# Fitting an antibody to the mixed surface of ArsR

A partner for this site on the Flavobacteriaceae regulatory protein ArsR faced a mixed chemical problem. Acidic and basic side chains lay among amides, hydrophobic patches and exposed backbone, and covering any polar group meant replacing the hydrogen bonds it had made with water.

Target: MGFTKRHIFDKQQNEIASFTKMIGHPARVSIIQHISENQHCNCNELVKAIGLAQPTISQHLAEIRKTGLLSQTVKGKSLFYSINKDKLNECRRILNDFFVKTQINCSK

Starting antibody Fv: VH: EVQLQESGPSLVKPSQTLSLTCSVTGVWLFFRAWNWIRKFPGNKFEYMGYITVAGNAKYNPSLKSRISFTRDTSKNQFYLKLNSVTTEDTATYYCAIHLMRIWGAGTTVTVSS VL: DVVMTQSPVSLPVSLGDQASISCRSSQSLLDDEDIDYVHWFLQKPGQSPKLLIYKADFRASGVPDRFSGSGSGTDFTFKISRVEAEDLGVYFCFQTLGDPNTFGGGTKLEIK

All structures and binding outcomes here were computational estimates, and none was measured. H: and L: mark the antibody's heavy and light chains, each numbered sequentially, and unprefixed residues belong to ArsR. Each mutant was built from and compared with the baseline, the best design up to that point.

## H:A54→V and L:D99→H

H:A54, in CDR-H2, made a backbone hydrogen bond with I50 and lay against G51, while L:D99 had no lasting target contact. Predicted affinity rose, and this mutant became the baseline. Valine kept the bond and nestled against I50, G51 and L52. Since L:H99 also stayed clear of ArsR, added hydrophobic contact was the likelier explanation, though it was not tested alone.

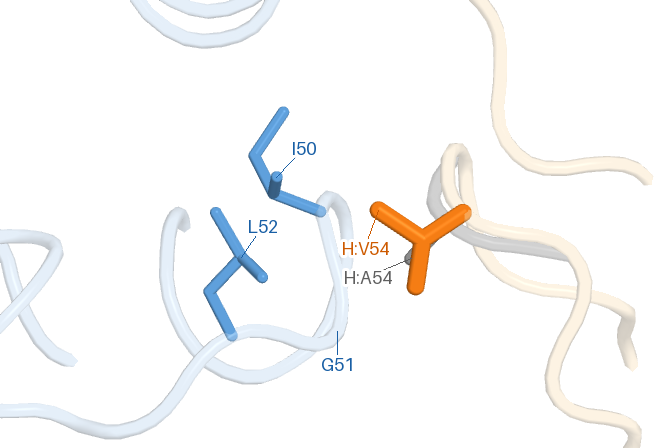
H:A54→V beside I50, G51 and L52, with the old side chain gray, the new one orange and target residues blue. Dashes in these pictures mark polar contacts in a single prediction; the description keeps to bonds found in a majority of the models.

## H:V54→H, H:H98→L and L:T96→Q

H:V54 covered the I50–L52 patch, H:H98 hydrogen-bonded to E37, and the L:T96 backbone bonded to K48. Predicted affinity fell sharply. Histidine bonded to I50's backbone but lost valine's packing, leucine could not donate a bond to E37, and glutamine only grazed K48. New light-chain bonds apparently could not compensate.

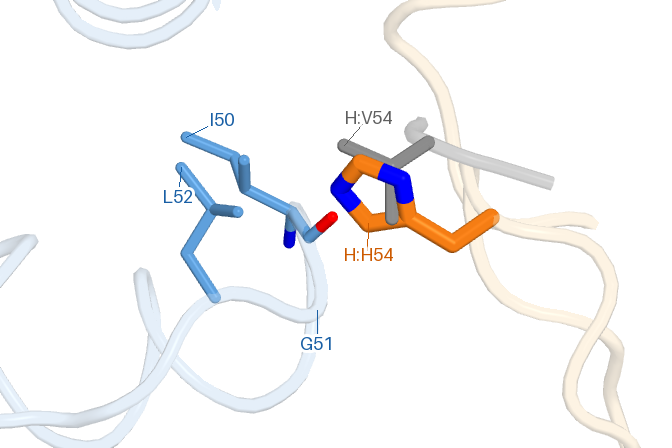
H:V54→H with I50, G51 and L52.

## H:N56→P and H:R101→Y

H:N56 brushed G51, and H:R101, in CDR-H3, hydrogen-bonded to N38. The pair was predicted to diminish binding greatly. No reliable bound structure emerged, so the cause stayed uncertain, although proline could have strained CDR-H2.

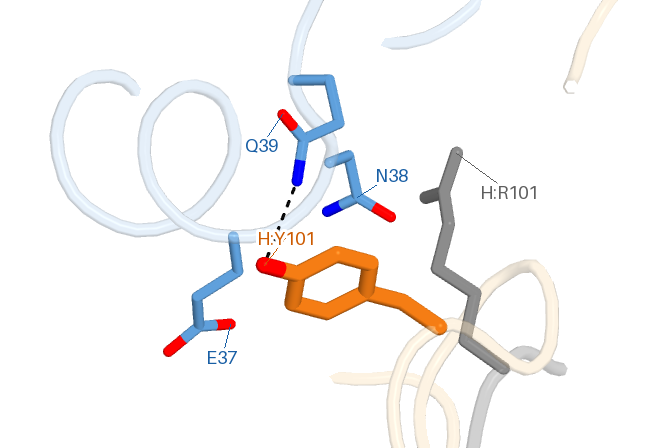
H:R101→Y near E37, N38 and Q39.

## H:V27→N, H:Y50→W and H:T52→Y

H:V27 was away from the interface, H:Y50 bonded to K48's backbone, and H:T52 rested against G51. Predicted affinity dropped steeply. The complex could not be modelled with confidence, perhaps because larger rings crowded this close approach to the target backbone.

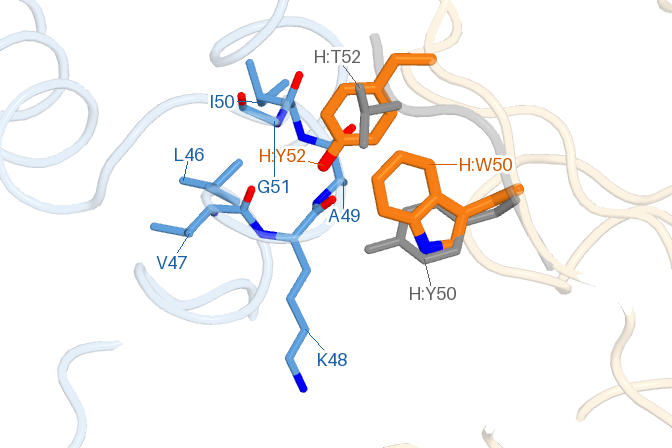
H:T52→Y and H:Y50→W laid onto the earlier design's pose, near K48, A49, I50 and G51.

## H:R32→K, H:V54→R and L:D34→N

H:R32 bonded to Q33 and formed a salt bridge with E37, H:V54 covered I50–L52, and L:D34 touched K77. A large fall in affinity was predicted, with no dependable pose. Lysine kept the charge but lacked arginine's hydrogen-bonding geometry, and arginine may have suited the hydrophobic patch poorly.

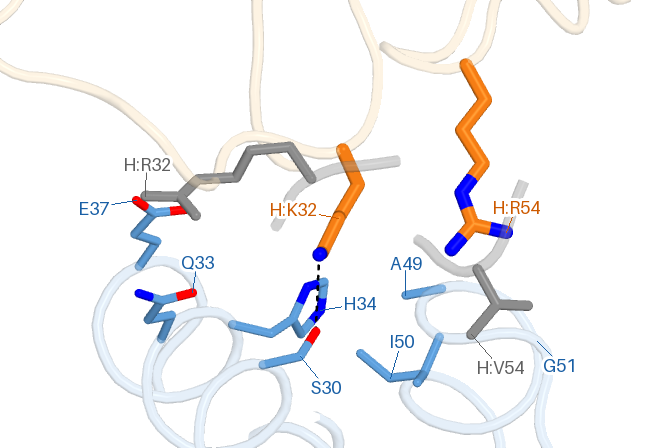
H:R32→K and H:V54→R around Q33, E37, I50 and G51.

## H:T52→V and L:T96→P

These threonines met G51 and K48, respectively. Replacing both was predicted to diminish binding severely and left the binding mode unresolved. Valine matched threonine's shape without its hydroxyl, while proline removed a backbone NH, so either could have been responsible.

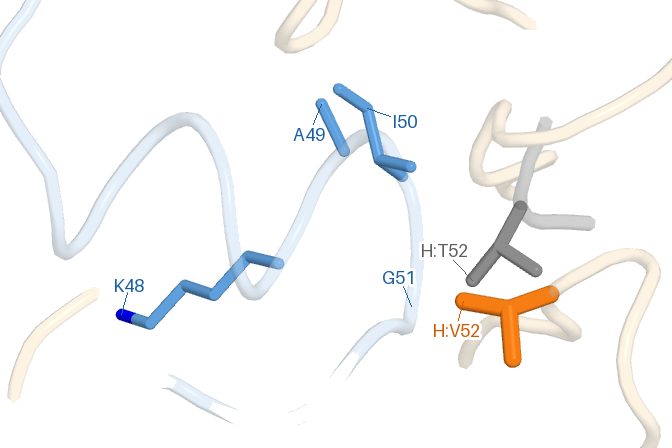
H:T52→V beside K48, A49, I50 and G51.

## H:A33→G and L:I35→P

H:A33 touched A49, and L:I35, in CDR-L1, leaned against S78 and F80. Predicted affinity fell. Glycine lost A49, proline retained only F80, and the L:Y37 bond to N42 disappeared. Reduced packing probably outweighed a new L:D34 bond to N44.

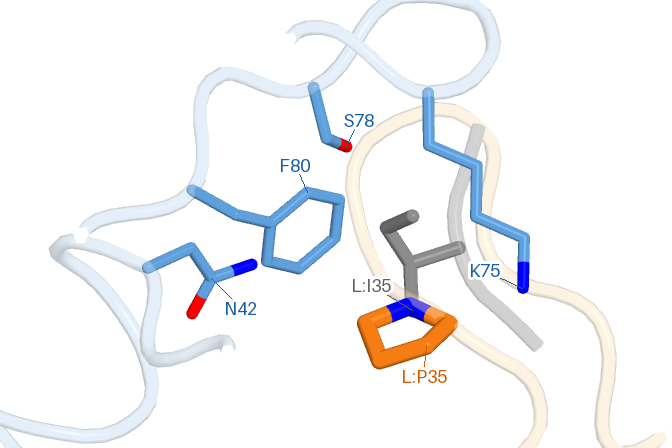
L:I35→P with N42, K75, S78 and F80.

## H:Y50→E and H:R101→H

The tyrosine bonded to K48's backbone and the arginine to N38. Together, the mutations were predicted to diminish binding. Histidine still bonded to N38, but glutamate hardly reached K48, and H:H98 lost E37. A nearby lysine was evidently no guarantee of a salt bridge.

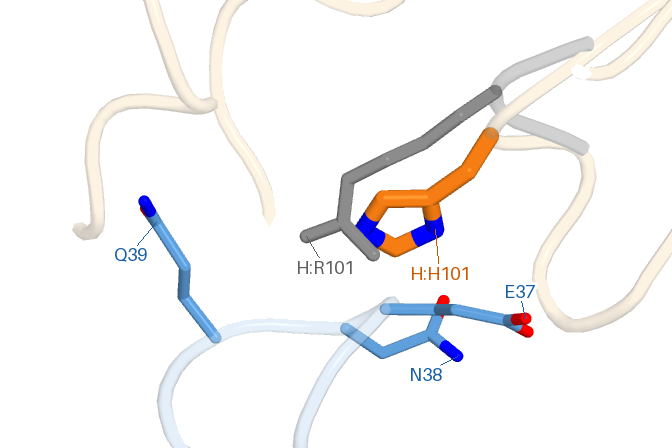
H:R101→H beside E37, N38 and Q39.

## H:N56→S and L:Y37→H

H:N56 skimmed G51, while L:Y37 hydrogen-bonded to N42. Predicted affinity was essentially unchanged, so the baseline stayed. Both replacements largely withdrew from the target, but L:D31 gained a bond to N42 and L:E33 one to C43's backbone, possibly offsetting the loss.

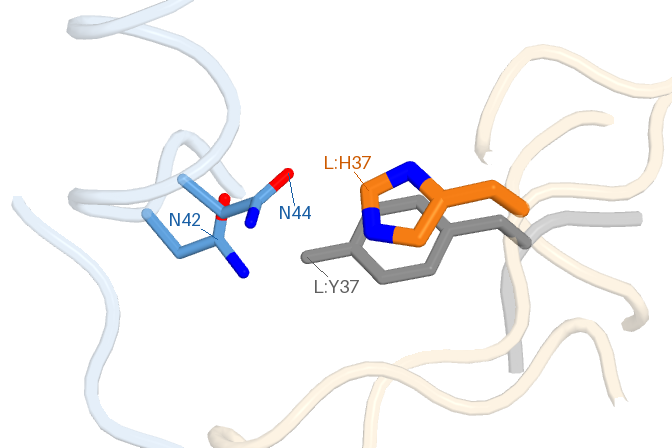
L:Y37→H near N42 and N44.

## H:T52→D and H:V53→F

H:T52 contacted G51, and H:V53 paired its backbone with A49 and I50. Predicted affinity fell heavily, and no trustworthy pose was found. Adding charge and bulk here may have disrupted the backbone pairing.

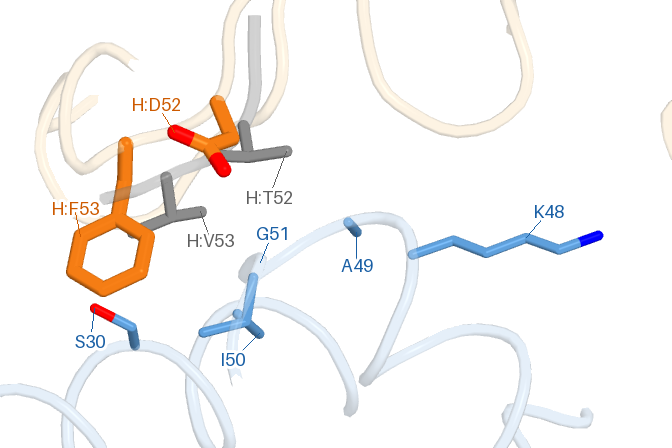
H:V53→F and H:T52→D laid onto the earlier design's pose, near S30, A49, I50 and G51.

## H:R32→S, H:T52→D and H:R101→Y

The original residues engaged Q33 and E37, G51, and N38, respectively. This mutant was predicted to diminish binding greatly. Aspartate touched I50 and G51, and tyrosine bonded to N38's backbone, but serine lost the salt bridge. Bonds from H:Y50 to K48 and H:V53 to I50 also vanished, suggesting that CDR-H2 had loosened.

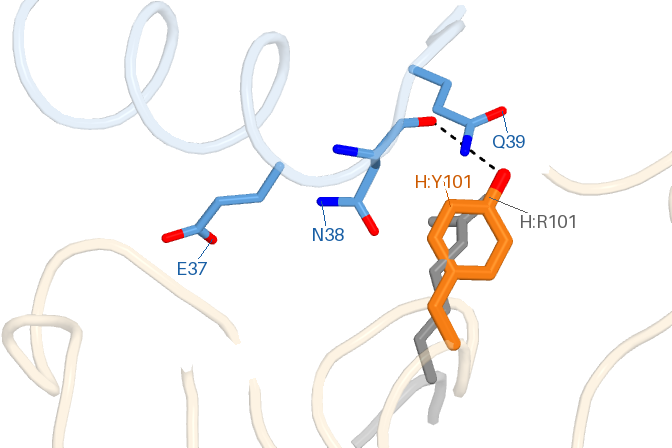
H:R101→Y alongside E37, N38 and Q39.

## H:F31→K and L:E33→S

H:F31 had no persistent contact in this baseline, whereas L:E33 hydrogen-bonded to N42 and N44. Predicted affinity went down. Lysine found no partner, and serine sat against K77 and S78. Losing the carboxylate that accepted bonds from the asparagines was a plausible cause.

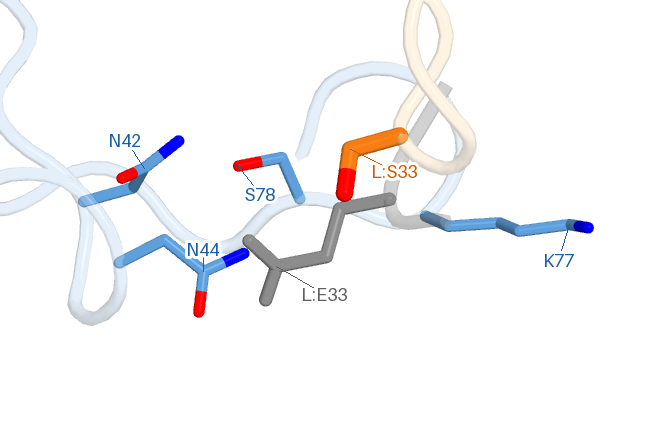
L:E33→S among N42, N44, K77 and S78.

## H:Y50→D, L:E33→D and L:I35→F

H:Y50 bonded to K48, L:E33 bonded to N42 and N44, and L:I35 touched S78 and F80. The combination was predicted to diminish binding. Phenylalanine added contact with N42, but H:D50 lost K48, and L:D33 kept N42 and bonded to S78 while losing N44. The shorter side chains probably lacked the necessary reach.

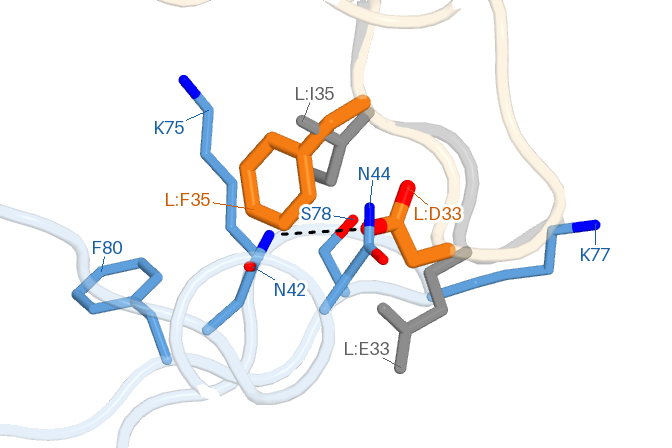
L:E33→D and L:I35→F near N42, N44, S78 and F80.

## L:I35→V and L:T96→S

L:I35 lay against S78 and F80, and L:T96, in CDR-L3, bonded through its backbone to K48. Trimming both was predicted to boost binding, and the mutant became the baseline. Valine contacted N42 and F80, serine preserved the K48 bond, and L:D32 and L:E33 gained bonds to N44. The smaller residues may have let CDR-L1 settle closer.

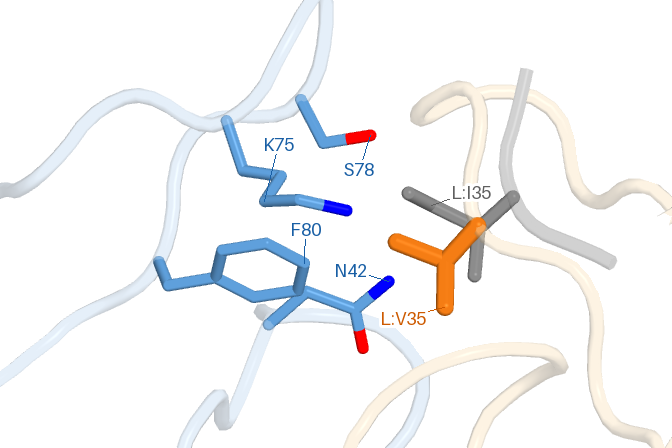
L:I35→V beside N42, K75, S78 and F80.

## H:F31→Y, H:N56→W and L:D31→A

H:F31 now lay against V29, S30 and Q33, H:N56 grazed G51, and L:D31 bonded to N42 and N44. Predicted affinity plunged. Tyrosine only brushed S30, and neither tryptophan nor alanine held a contact. L:D32 also lost N44, so a weakened CDR-L1 network probably contributed.

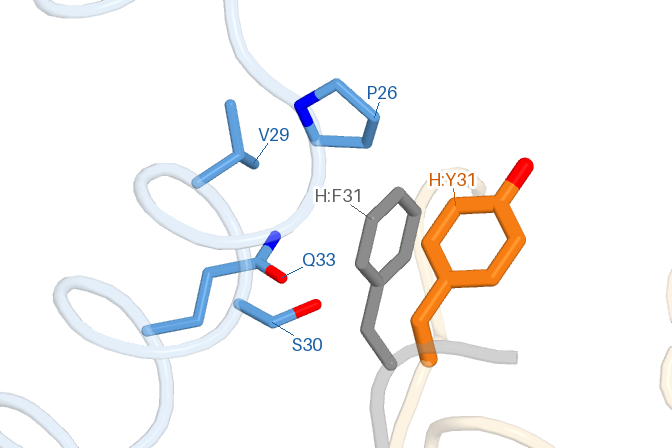
H:F31→Y with P26, V29, S30 and Q33.

## H:T52→V and L:Y54→S

H:T52 touched G51, while the framework residue L:Y54 both contacted and hydrogen-bonded to Q39 and H40. Predicted affinity fell a long way, without a credible bound model. Serine was probably too short to replace tyrosine, although H:T52→V had also appeared in an earlier mutant with a large predicted loss.

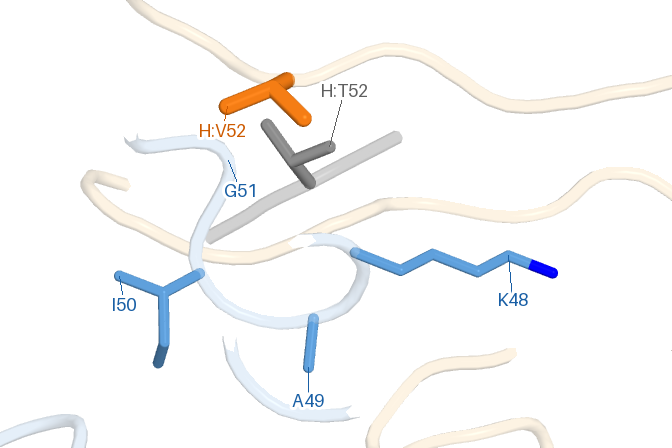
H:T52→V near K48, A49, I50 and G51.

## H:R32→E and L:D31→N

H:R32 formed the E37 salt bridge, and L:D31 bonded to N42 and N44. These mutations were predicted to diminish binding. Glutamate bonded to H34 and N38 instead, H:H98 lost its E37 bond, and asparagine scarcely touched N44. H:R101 took over the salt bridge, which may have cushioned the charge reversal.

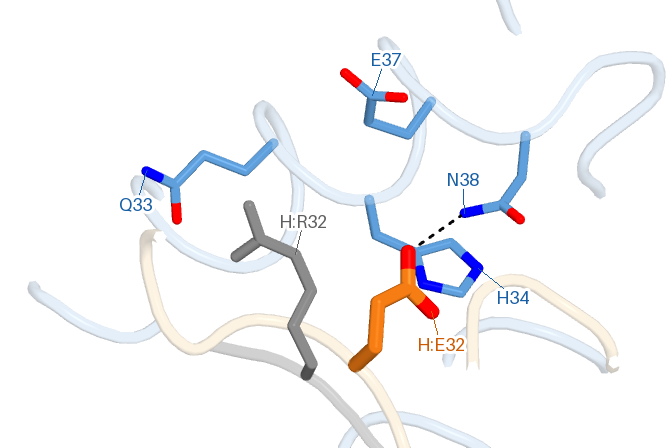
H:R32→E among Q33, H34, E37 and N38.

## H:F31→L, H:A57→P and L:D32→S

H:F31 contacted V29, S30 and Q33, H:A57 had no regular partner, and L:D32 bonded to N44. Predicted affinity rose, making this mutant the baseline. Serine kept the N44 bond, while neither leucine nor proline consistently touched ArsR. The contacts did not explain the gain, though proline might have stiffened CDR-H2.

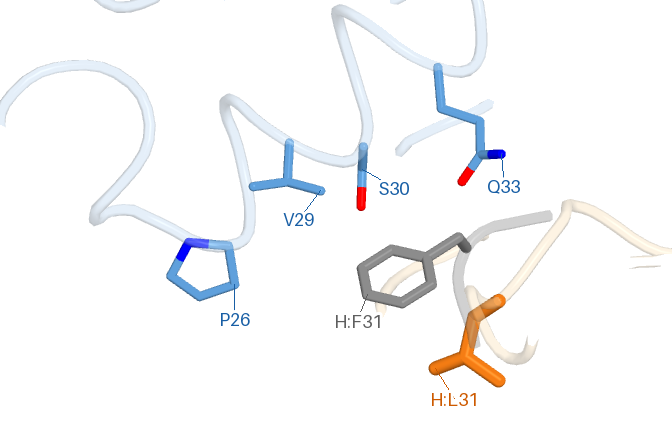
H:F31→L near P26, V29, S30 and Q33.

## The resulting antibody

The best design carried H:F31→L, H:A54→V, H:A57→P, L:D32→S, L:I35→V, L:T96→S and L:D99→H. Its interface was modelled with confidence, and its predicted affinity was far above that of the starting antibody.

Final sequences: VH: EVQLQESGPSLVKPSQTLSLTCSVTGVWLFLRAWNWIRKFPGNKFEYMGYITVVGNPKYNPSLKSRISFTRDTSKNQFYLKLNSVTTEDTATYYCAIHLMRIWGAGTTVTVSS VL: DVVMTQSPVSLPVSLGDQASISCRSSQSLLDSEDVDYVHWFLQKPGQSPKLLIYKADFRASGVPDRFSGSGSGTDFTFKISRVEAEDLGVYFCFQSLGHPNTFGGGTKLEIK

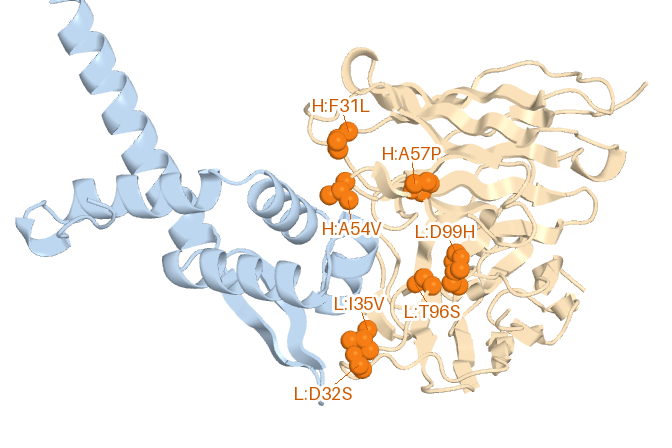
The final complex, with the target pale blue, the antibody pale orange and side chains that differ from the start as orange spheres.

## What the predictions favored against ArsR

Because mutations always came in groups, individual preferences remained inferences. Along K48–L52, the predictions favored close backbone pairing, with tyrosine at H:50, threonine at H:52, valines at H:53 and H:54, alanine at H:33 and a small serine at L:96. Around E37, they favored arginine at H:32 and a hydrogen-bond donor at H:98, with H:L99 and H:R101 alongside.

N42 and N44 were best served by aspartate at L:31 and glutamate at L:33, while serine sufficed at L:32. F80 suited a compact valine at L:35, and Q39 and H40 a tyrosine at L:54. The salt bridges from L:K55 to E45 and L:D57 to K75 persisted but were never tested by mutation.

The predictions argued against adding bulk or charge at H:50 and H:52–54, replacing H:T52 even with similarly shaped valine, giving up H:R32, and shortening or neutralizing the acids at L:31 and L:33.